# Mutating a nanobody against ribosomal protein uS15

The target is small ribosomal subunit protein uS15: MSITAERKTELIQEYATKPNDTGSPEVQVAILSERIANLTEHFKDHGKDNHSRRGLLKLVSTRRRLLDYVKTVDDARYKALIEKLGLRR

The starting nanobody, numbered sequentially along its chain: EVQLQASGGGLVQAGGSLRLSCAASRSISSMNAMGWYRQAPGKQRELVASIFRDGGTDYPDSVKGRFAISRDNAENTVYLQMNSLKPEDTAVYYCNTIDENFEDFWGQGTQVTVSS

Here is the predicted structure of the unmutated complex.
Amino acid sequence: MSITAERKTELIQEYATKPNDTGSPEVQVAILSERIANLTEHFKDHGKDNHSRRGLLKLVSTRRRLLDYVKTVDDARYKALIEKLGLRR
Amino acid sequence: EVQLQASGGGLVQAGGSLRLSCAASRSISSMNAMGWYRQAPGKQRELVASIFRDGGTDYPDSVKGRFAISRDNAENTVYLQMNSLKPEDTAVYYCNTIDENFEDFWGQGTQVTVSS
């Protein structure tokens, strides 16, 4: 499932760590989380799409990799990010 | 939080079979997906089986037809039946879950060694 340009802009603005931040781990994780949510809604109505299932697994794995990176370089950033996203470690 | 316990690995001759088990610390009926991955020395971890909440399964071509994932919601356990094992299947096997909030949790690995 795609994400609209307007929604992406909102997420960038909300999660930016500095002015003009469009690509930090925080922004990337926020965009991934939105894509995961959108794809999950797709599955409620279209449950046997294996291409979309593989896509979901890849998005979750990519998000975990970014979160692990943030945790490694700055545990305080990591904790703030998972709290803001509502994730439980 | 989900704790996962993988077991059932071991040494087996090529052509043989093994069944891996992954016991979860809580109900798995609400999990969005569960899967098995493997990692051989010097290689990247790769997915070998997945099962979704609706029962749908998926496998990469390297194991399709030889591996089968299943789950038992009453026992909170996911299984990987591995048949026609090859030396190339030698790896540490990991199970994971993706919970109802799409957070992933991983078990410790279990070693599978396939001798020629």
């Amino acid at each position: 499932m795609s994400i609209t340009a307007e929604r992406k802009t909102e997420l960038i603005q909300e999660y930016a760590t500095k002015p003009n931040d469009t690509g930090s781990p925080e922004v990337q994780v926020a965009i991934l989380s939105e894509r995961i949510a959108n794809l999950t809604e797709h599955f409620k109505d279209h449950g046997k799409d294996n291409h979309s299932r593989r896509g979901l697994l890849k998005l979750v794995s990519t998000r975990r990799r970014l979160l692990d990176y943030v945790k490694t370089v700055d545990d305080a950033r990591y904790k703030a990010l998972i709290e803001k996203l509502g994730l439980r470690r | 939080e989900v704790q996962l316990q993988a077991s059932g690995g071991g040494l087996v001759q090529a052509g043989g079979s093994l069944r891996l088990s992954c016991a979860a610390s809580r109900s798995i009926s609400s999990m969005n997906a569960m899967g098995w991955y493997r990692q051989a020395p010097g290689k990247q971890r790769e997915l070998v089986a997945s099962i979704f909440r609706d029962g749908g399964t998926d496998y990469p071509d390297s194991v399709k037809g030889r591996f089968a994932i299943s789950r038992d919601n009453a026992e909170n356990t996911v299984y990987l039946q591995m048949n026609s094992l090859k030396p190339e299947d030698t790896a540490v096997y990991y199970c994971n879950t993706i919970d109802e909030n799409f957070e992933d949790f991983w078990g410790q690995g279990t070693q599978v060694t396939v001798s020629s």

All structures and effects here are computed predictions, and none has been confirmed by experiment.

## 1. D58L

This CDR2 mutant is more likely to bind, by the model. The aspartate lies against target N50 and R54, forming a salt bridge with the latter. Leucine gives up the bridge but keeps both neighbours and adds target R53. Arginines have long aliphatic stems, and covering them is probably worth more here than pairing a charge. D58L becomes the template.

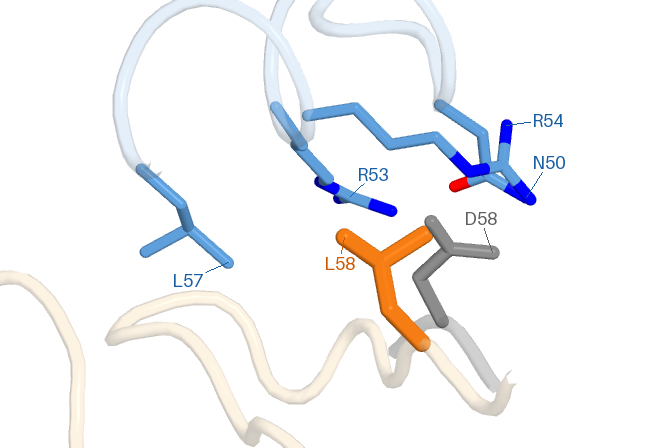
D58L beside target N50, R53, R54 and L57, with the old side chain gray, the new one orange and target residues blue. Here and below, any dashes link polar atoms that lie close in one sampled model; only those that persist from model to model count as bonds in the text.

## 2. I98W/E103D

The predicted effect of this CDR3 pair is about neutral. Tryptophan keeps the isoleucine's contact with target V60 and extends to L57, while D103 leaves target L87 and forms salt bridges with R64 and R88. New backbone hydrogen bonds appear elsewhere, and target V60 exchanges binder D104 for F102. The added contacts bring no clear benefit, and the template stays.

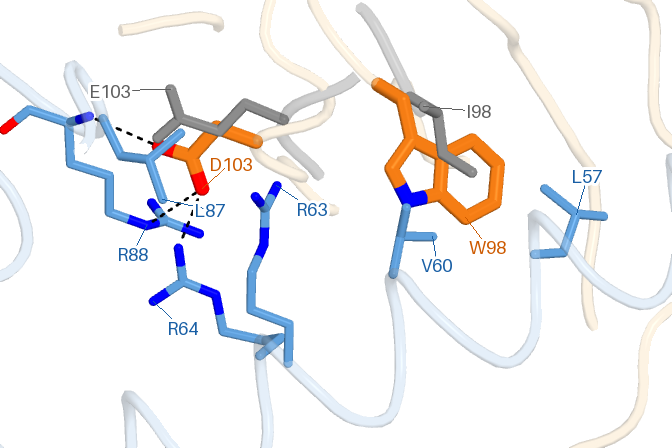
I98W/E103D with target L57, V60, R64, L87 and R88.

## 3. L58F

Phenylalanine at binder position 58 has a negative predicted effect. The ring still meets target N50 and R54 but loses R53, suggesting that leucine's branched shape matters as well as its hydrophobicity.

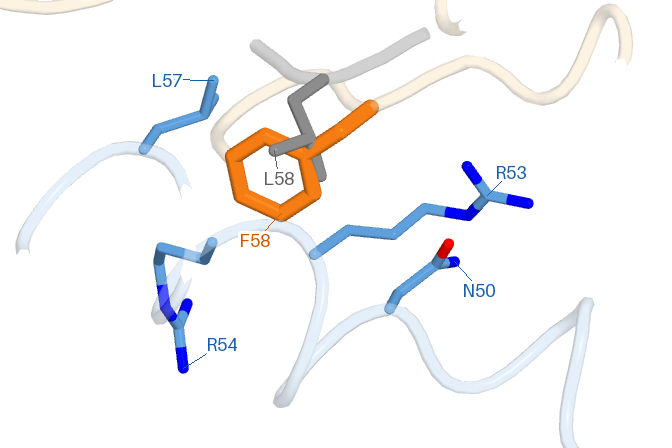
L58F beside target N50, R53, R54 and L57.

## 4. L58R

With arginine here, the nanobody is far less likely to bind, by the model. It cannot be placed reliably on the target, so there are no new contacts to read. Repulsion is a plausible cause, since a positive charge replaces a leucine that rests on target R53 and R54.

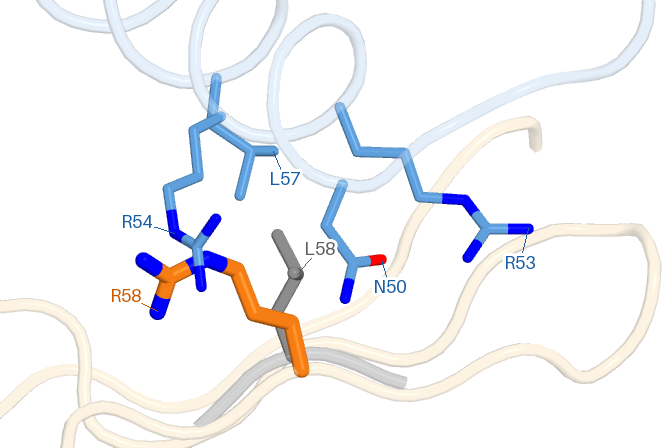
L58R laid onto the template's pose, near target N50, R53 and R54.

## 5. N32G/L58K/I98G

Together these mutations, one in each CDR, have a strongly negative predicted effect, and no dependable complex emerges. Lysine would bring positive charge to target R53 and R54, while G98 removes the side chain that covers target V60. Binder N32 has no stable contact to lose, though glycines may loosen both loops. The three contributions cannot be separated.

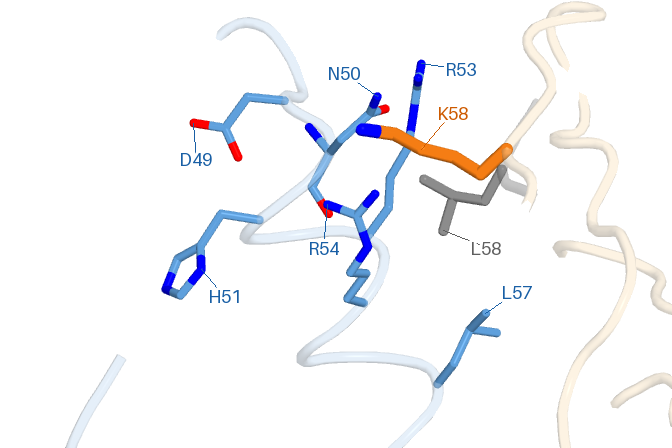
L58K superimposed on the template's pose, among target D49, N50, R53 and R54.

## 6. L58N

The model rates the asparagine mutant less likely to bind, and its position on the target is uncertain. Asparagine is close to leucine in size but polar, so it probably makes a poorer cover for the stems of target R53 and R54. The template keeps L58.

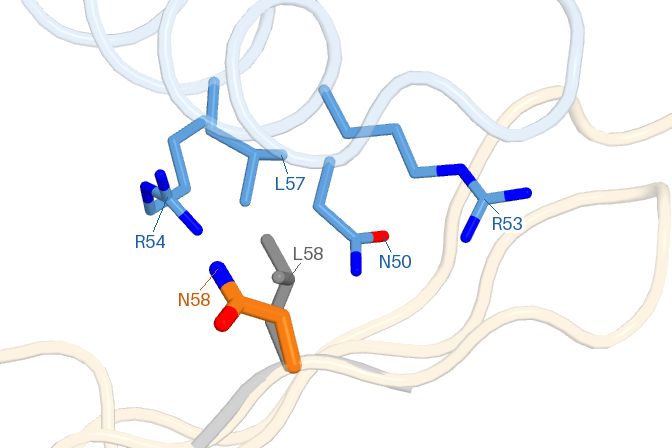
L58N with target N50, R53, R54 and L57.

## 7. F52I

The predicted effect of this CDR2 mutation is large and negative. In the template, F52 lies against target R53 and L57, whereas the mutant has no trustworthy placement. Isoleucine is also hydrophobic, so what is missing may be the ring's reach and flat face.

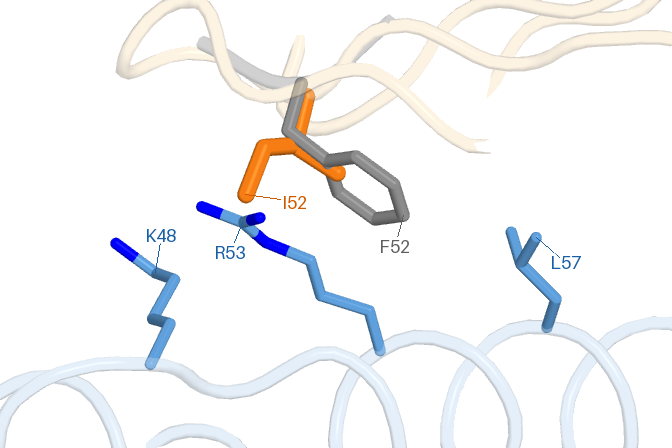
F52I laid onto the template's pose, near target K48, R53 and L57.

## 8. F102Q/E103K

This CDR3 double mutant is more likely to bind, according to the model. Q102 loses target L56 but retains I36, T40 and the backbone hydrogen bond to R63. K103 stays against target L87 and still bonds to the backbone of R88, though it no longer packs against that residue.

Binder D104 also gains a salt bridge with target R63, which may offset the lost packing. The contacts do not reveal which mutation is responsible, and both join D58L in the template.

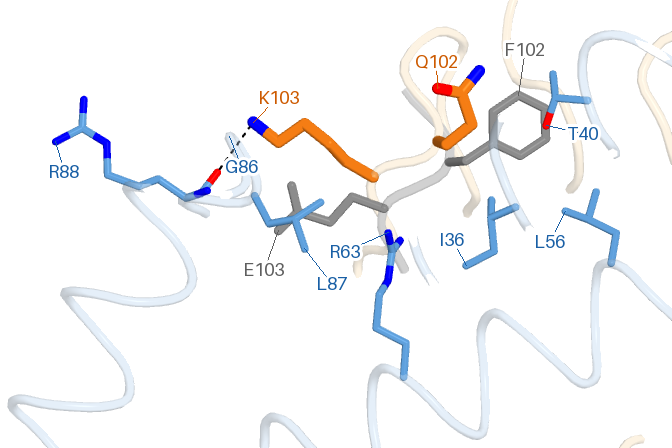
F102Q/E103K with target I36, T40, L56, R63, L87 and R88.

## 9. L58Q

On the new template, glutamine at 58 has a negative predicted effect. It hydrogen bonds to the backbone of target N50 and still touches R54, but leucine's packing against N50 and R53 is gone. Again, a polar bond seems a poor exchange for nonpolar coverage.

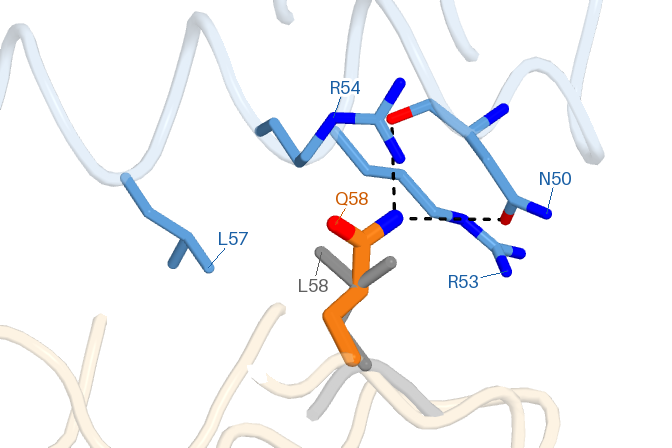
L58Q beside target N50, R53, R54 and L57.

## 10. L58D/K103E

Restoring these two original acids makes binding far less likely, by the model. D58 recovers its salt bridge with target R54 and loses R53. E103 adds a salt bridge with target R88 and a hydrogen bond to the backbone of R89. Among other shifts, target L57 gains binder Y37 and I98 but loses F52.

The first mutant suggests that giving up leucine explains part of the drop, while the share of K103E is unresolved. Extra salt bridges to this basic surface do not guarantee a better prediction.

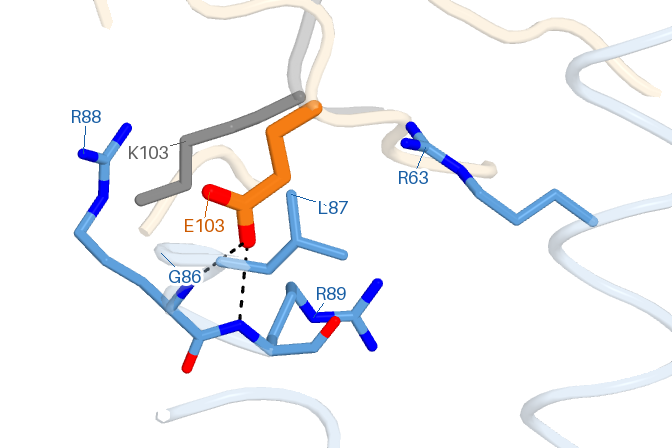
K103E with target R63, L87, R88 and R89.

## 11. S50A/D54E/G56S

These three modest CDR2 changes have a strongly negative predicted effect. A50 only grazes target L57, as the serine does, and E54 preserves the salt bridge with target R53. S56 turns a marginal contact with that arginine into a hydrogen bond. These contacts do not explain the loss, although the loop may need glycine's flexibility or aspartate's shorter reach.

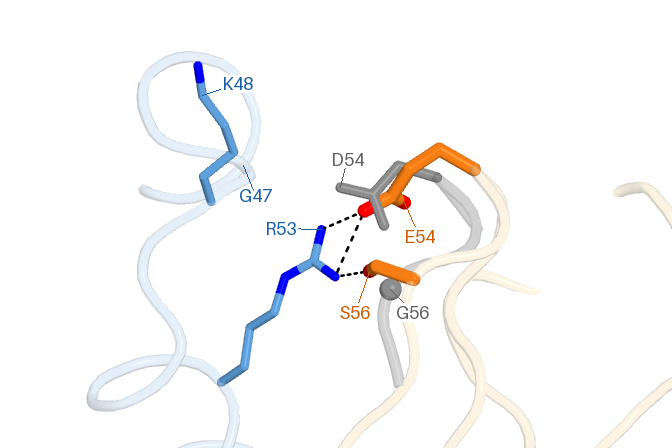
D54E/G56S near target G47, K48 and R53.

## 12. F52L/Q102N

By the model, this mutant is much less likely to bind, and its docking is unresolved. Leucine removes the ring that meets target R53 and L57, and asparagine shortens the side chain that reaches target I36 and T40. After F52I, loss of the ring could be enough, but Q102N is not tested alone.

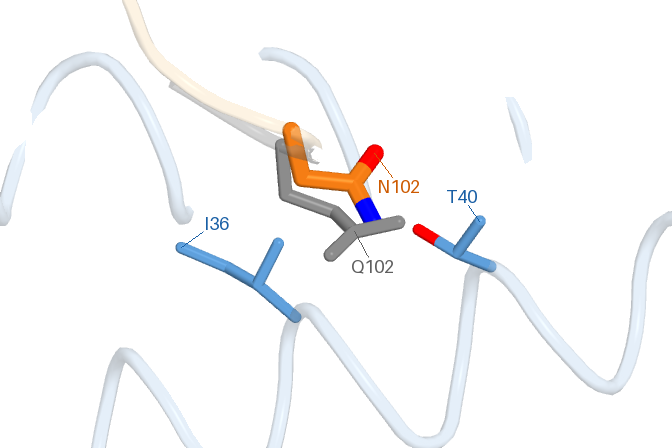
Q102N superimposed on the template's pose, beside target I36 and T40.

## 13. F52R/D54N/G56V

The predicted effect of this CDR2 triple is sharply negative, with no reliable binding geometry. All three positions face target R53 in the template. The mutant swaps a ring for a like charge, neutralizes that arginine's acidic partner and puts bulk where glycine was. Any of these could contribute.

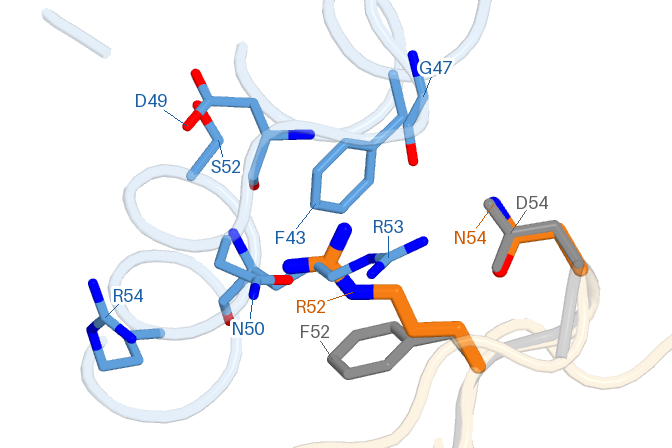
F52R/D54N laid onto the template's pose, near target F43, N50, R53 and R54.

## 14. D54F

This single mutation leaves the nanobody far less likely to bind, by the model, and no convincing complex forms. Phenylalanine cannot make the aspartate's salt bridge with target R53, and its bulk may also crowd the loop. Trading an acid for a hydrophobe, favorable with leucine at 58, is evidently no general rule.

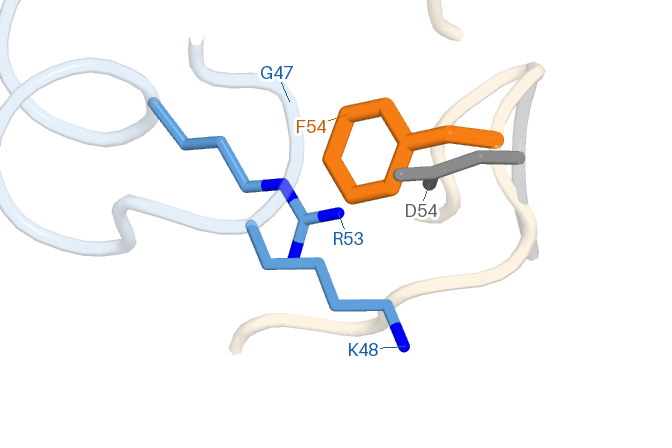
D54F on the template's pose, beside target G47, K48 and R53.

## 15. D54T/L58T/K103G

The combination has a large negative predicted effect, and the binder's placement is uncertain. T54 lacks the charge that pairs with target R53, T58 offers less nonpolar surface than leucine, and G103 has no side chain to lay on target L87. The first two echo earlier losses, but none is isolated here. The template remains D58L/F102Q/E103K.

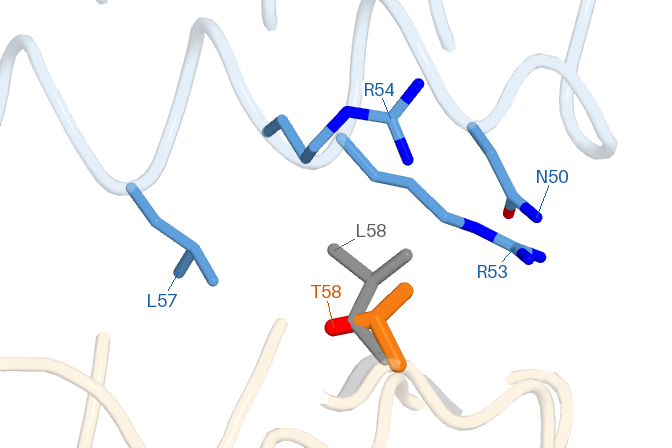
L58T laid onto the template's pose, near target N50, R53 and R54.

## 16. N32H/I98L/F105D

The predicted effect of this CDR1 and CDR3 mutant is positive. H32 settles against target T40, which the asparagine only brushes, and L98 keeps target V60 while adding L56. Neither residue at binder position 105 makes a lasting contact, although aspartate may complement the target's positive charge from a distance.

Elsewhere, binder D54 gains a salt bridge with target K48 and binder Q102 a hydrogen bond to target T40, while binder K64 comes near the like charge of target R54. The credit belongs to the set, and all three mutations are kept.

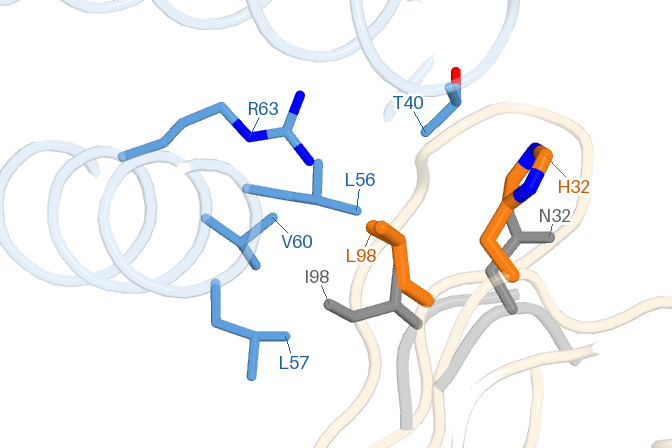
N32H/I98L with target T40, L56, L57, V60 and R63.

## What the predictions favor

The best design carries N32H/D58L/I98L/F102Q/E103K/F105D and is far more likely to bind than the starting nanobody, by the model.

Its sequence: EVQLQASGGGLVQAGGSLRLSCAASRSISSMHAMGWYRQAPGKQRELVASIFRDGGTLYPDSVKGRFAISRDNAENTVYLQMNSLKPEDTAVYYCNTLDENQKDDWGQGTQVTVSS

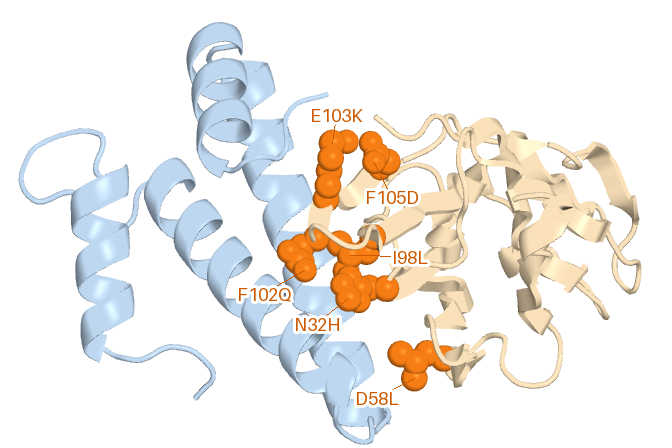
The whole final complex, with the target pale blue, the binder pale orange and side chains that differ from the start as orange spheres.

The site is a mostly helical surface where arginines surround the hydrophobic L56, L57 and V60. In the binder's CDR2, the predictions favor three side chains around target R53: an aromatic F52 that also covers L57, a short acidic D54 that also pairs with K48, and an aliphatic L58 that also touches N50 and R54. Every mutant that replaces any of them fares worse.

CDR3 appears more tolerant. The favored arrangement has binder L98 on target L56 and V60, Q102 on target I36, A37 and T40, and K103 on target L87, with H32 of CDR1 also meeting T40. These residues are supported only in combination. Binder D104, never varied, supplies an acid for target R63 and R64, while framework L47 and W106 rest on target L57 and R64, respectively.

The predictions argue against charged, polar or aromatic residues at binder position 58, against losing the ring at 52, and against disturbing D54 and its neighbours. They favor a close fit around the target's arginines over salt bridges added at the expense of that fit.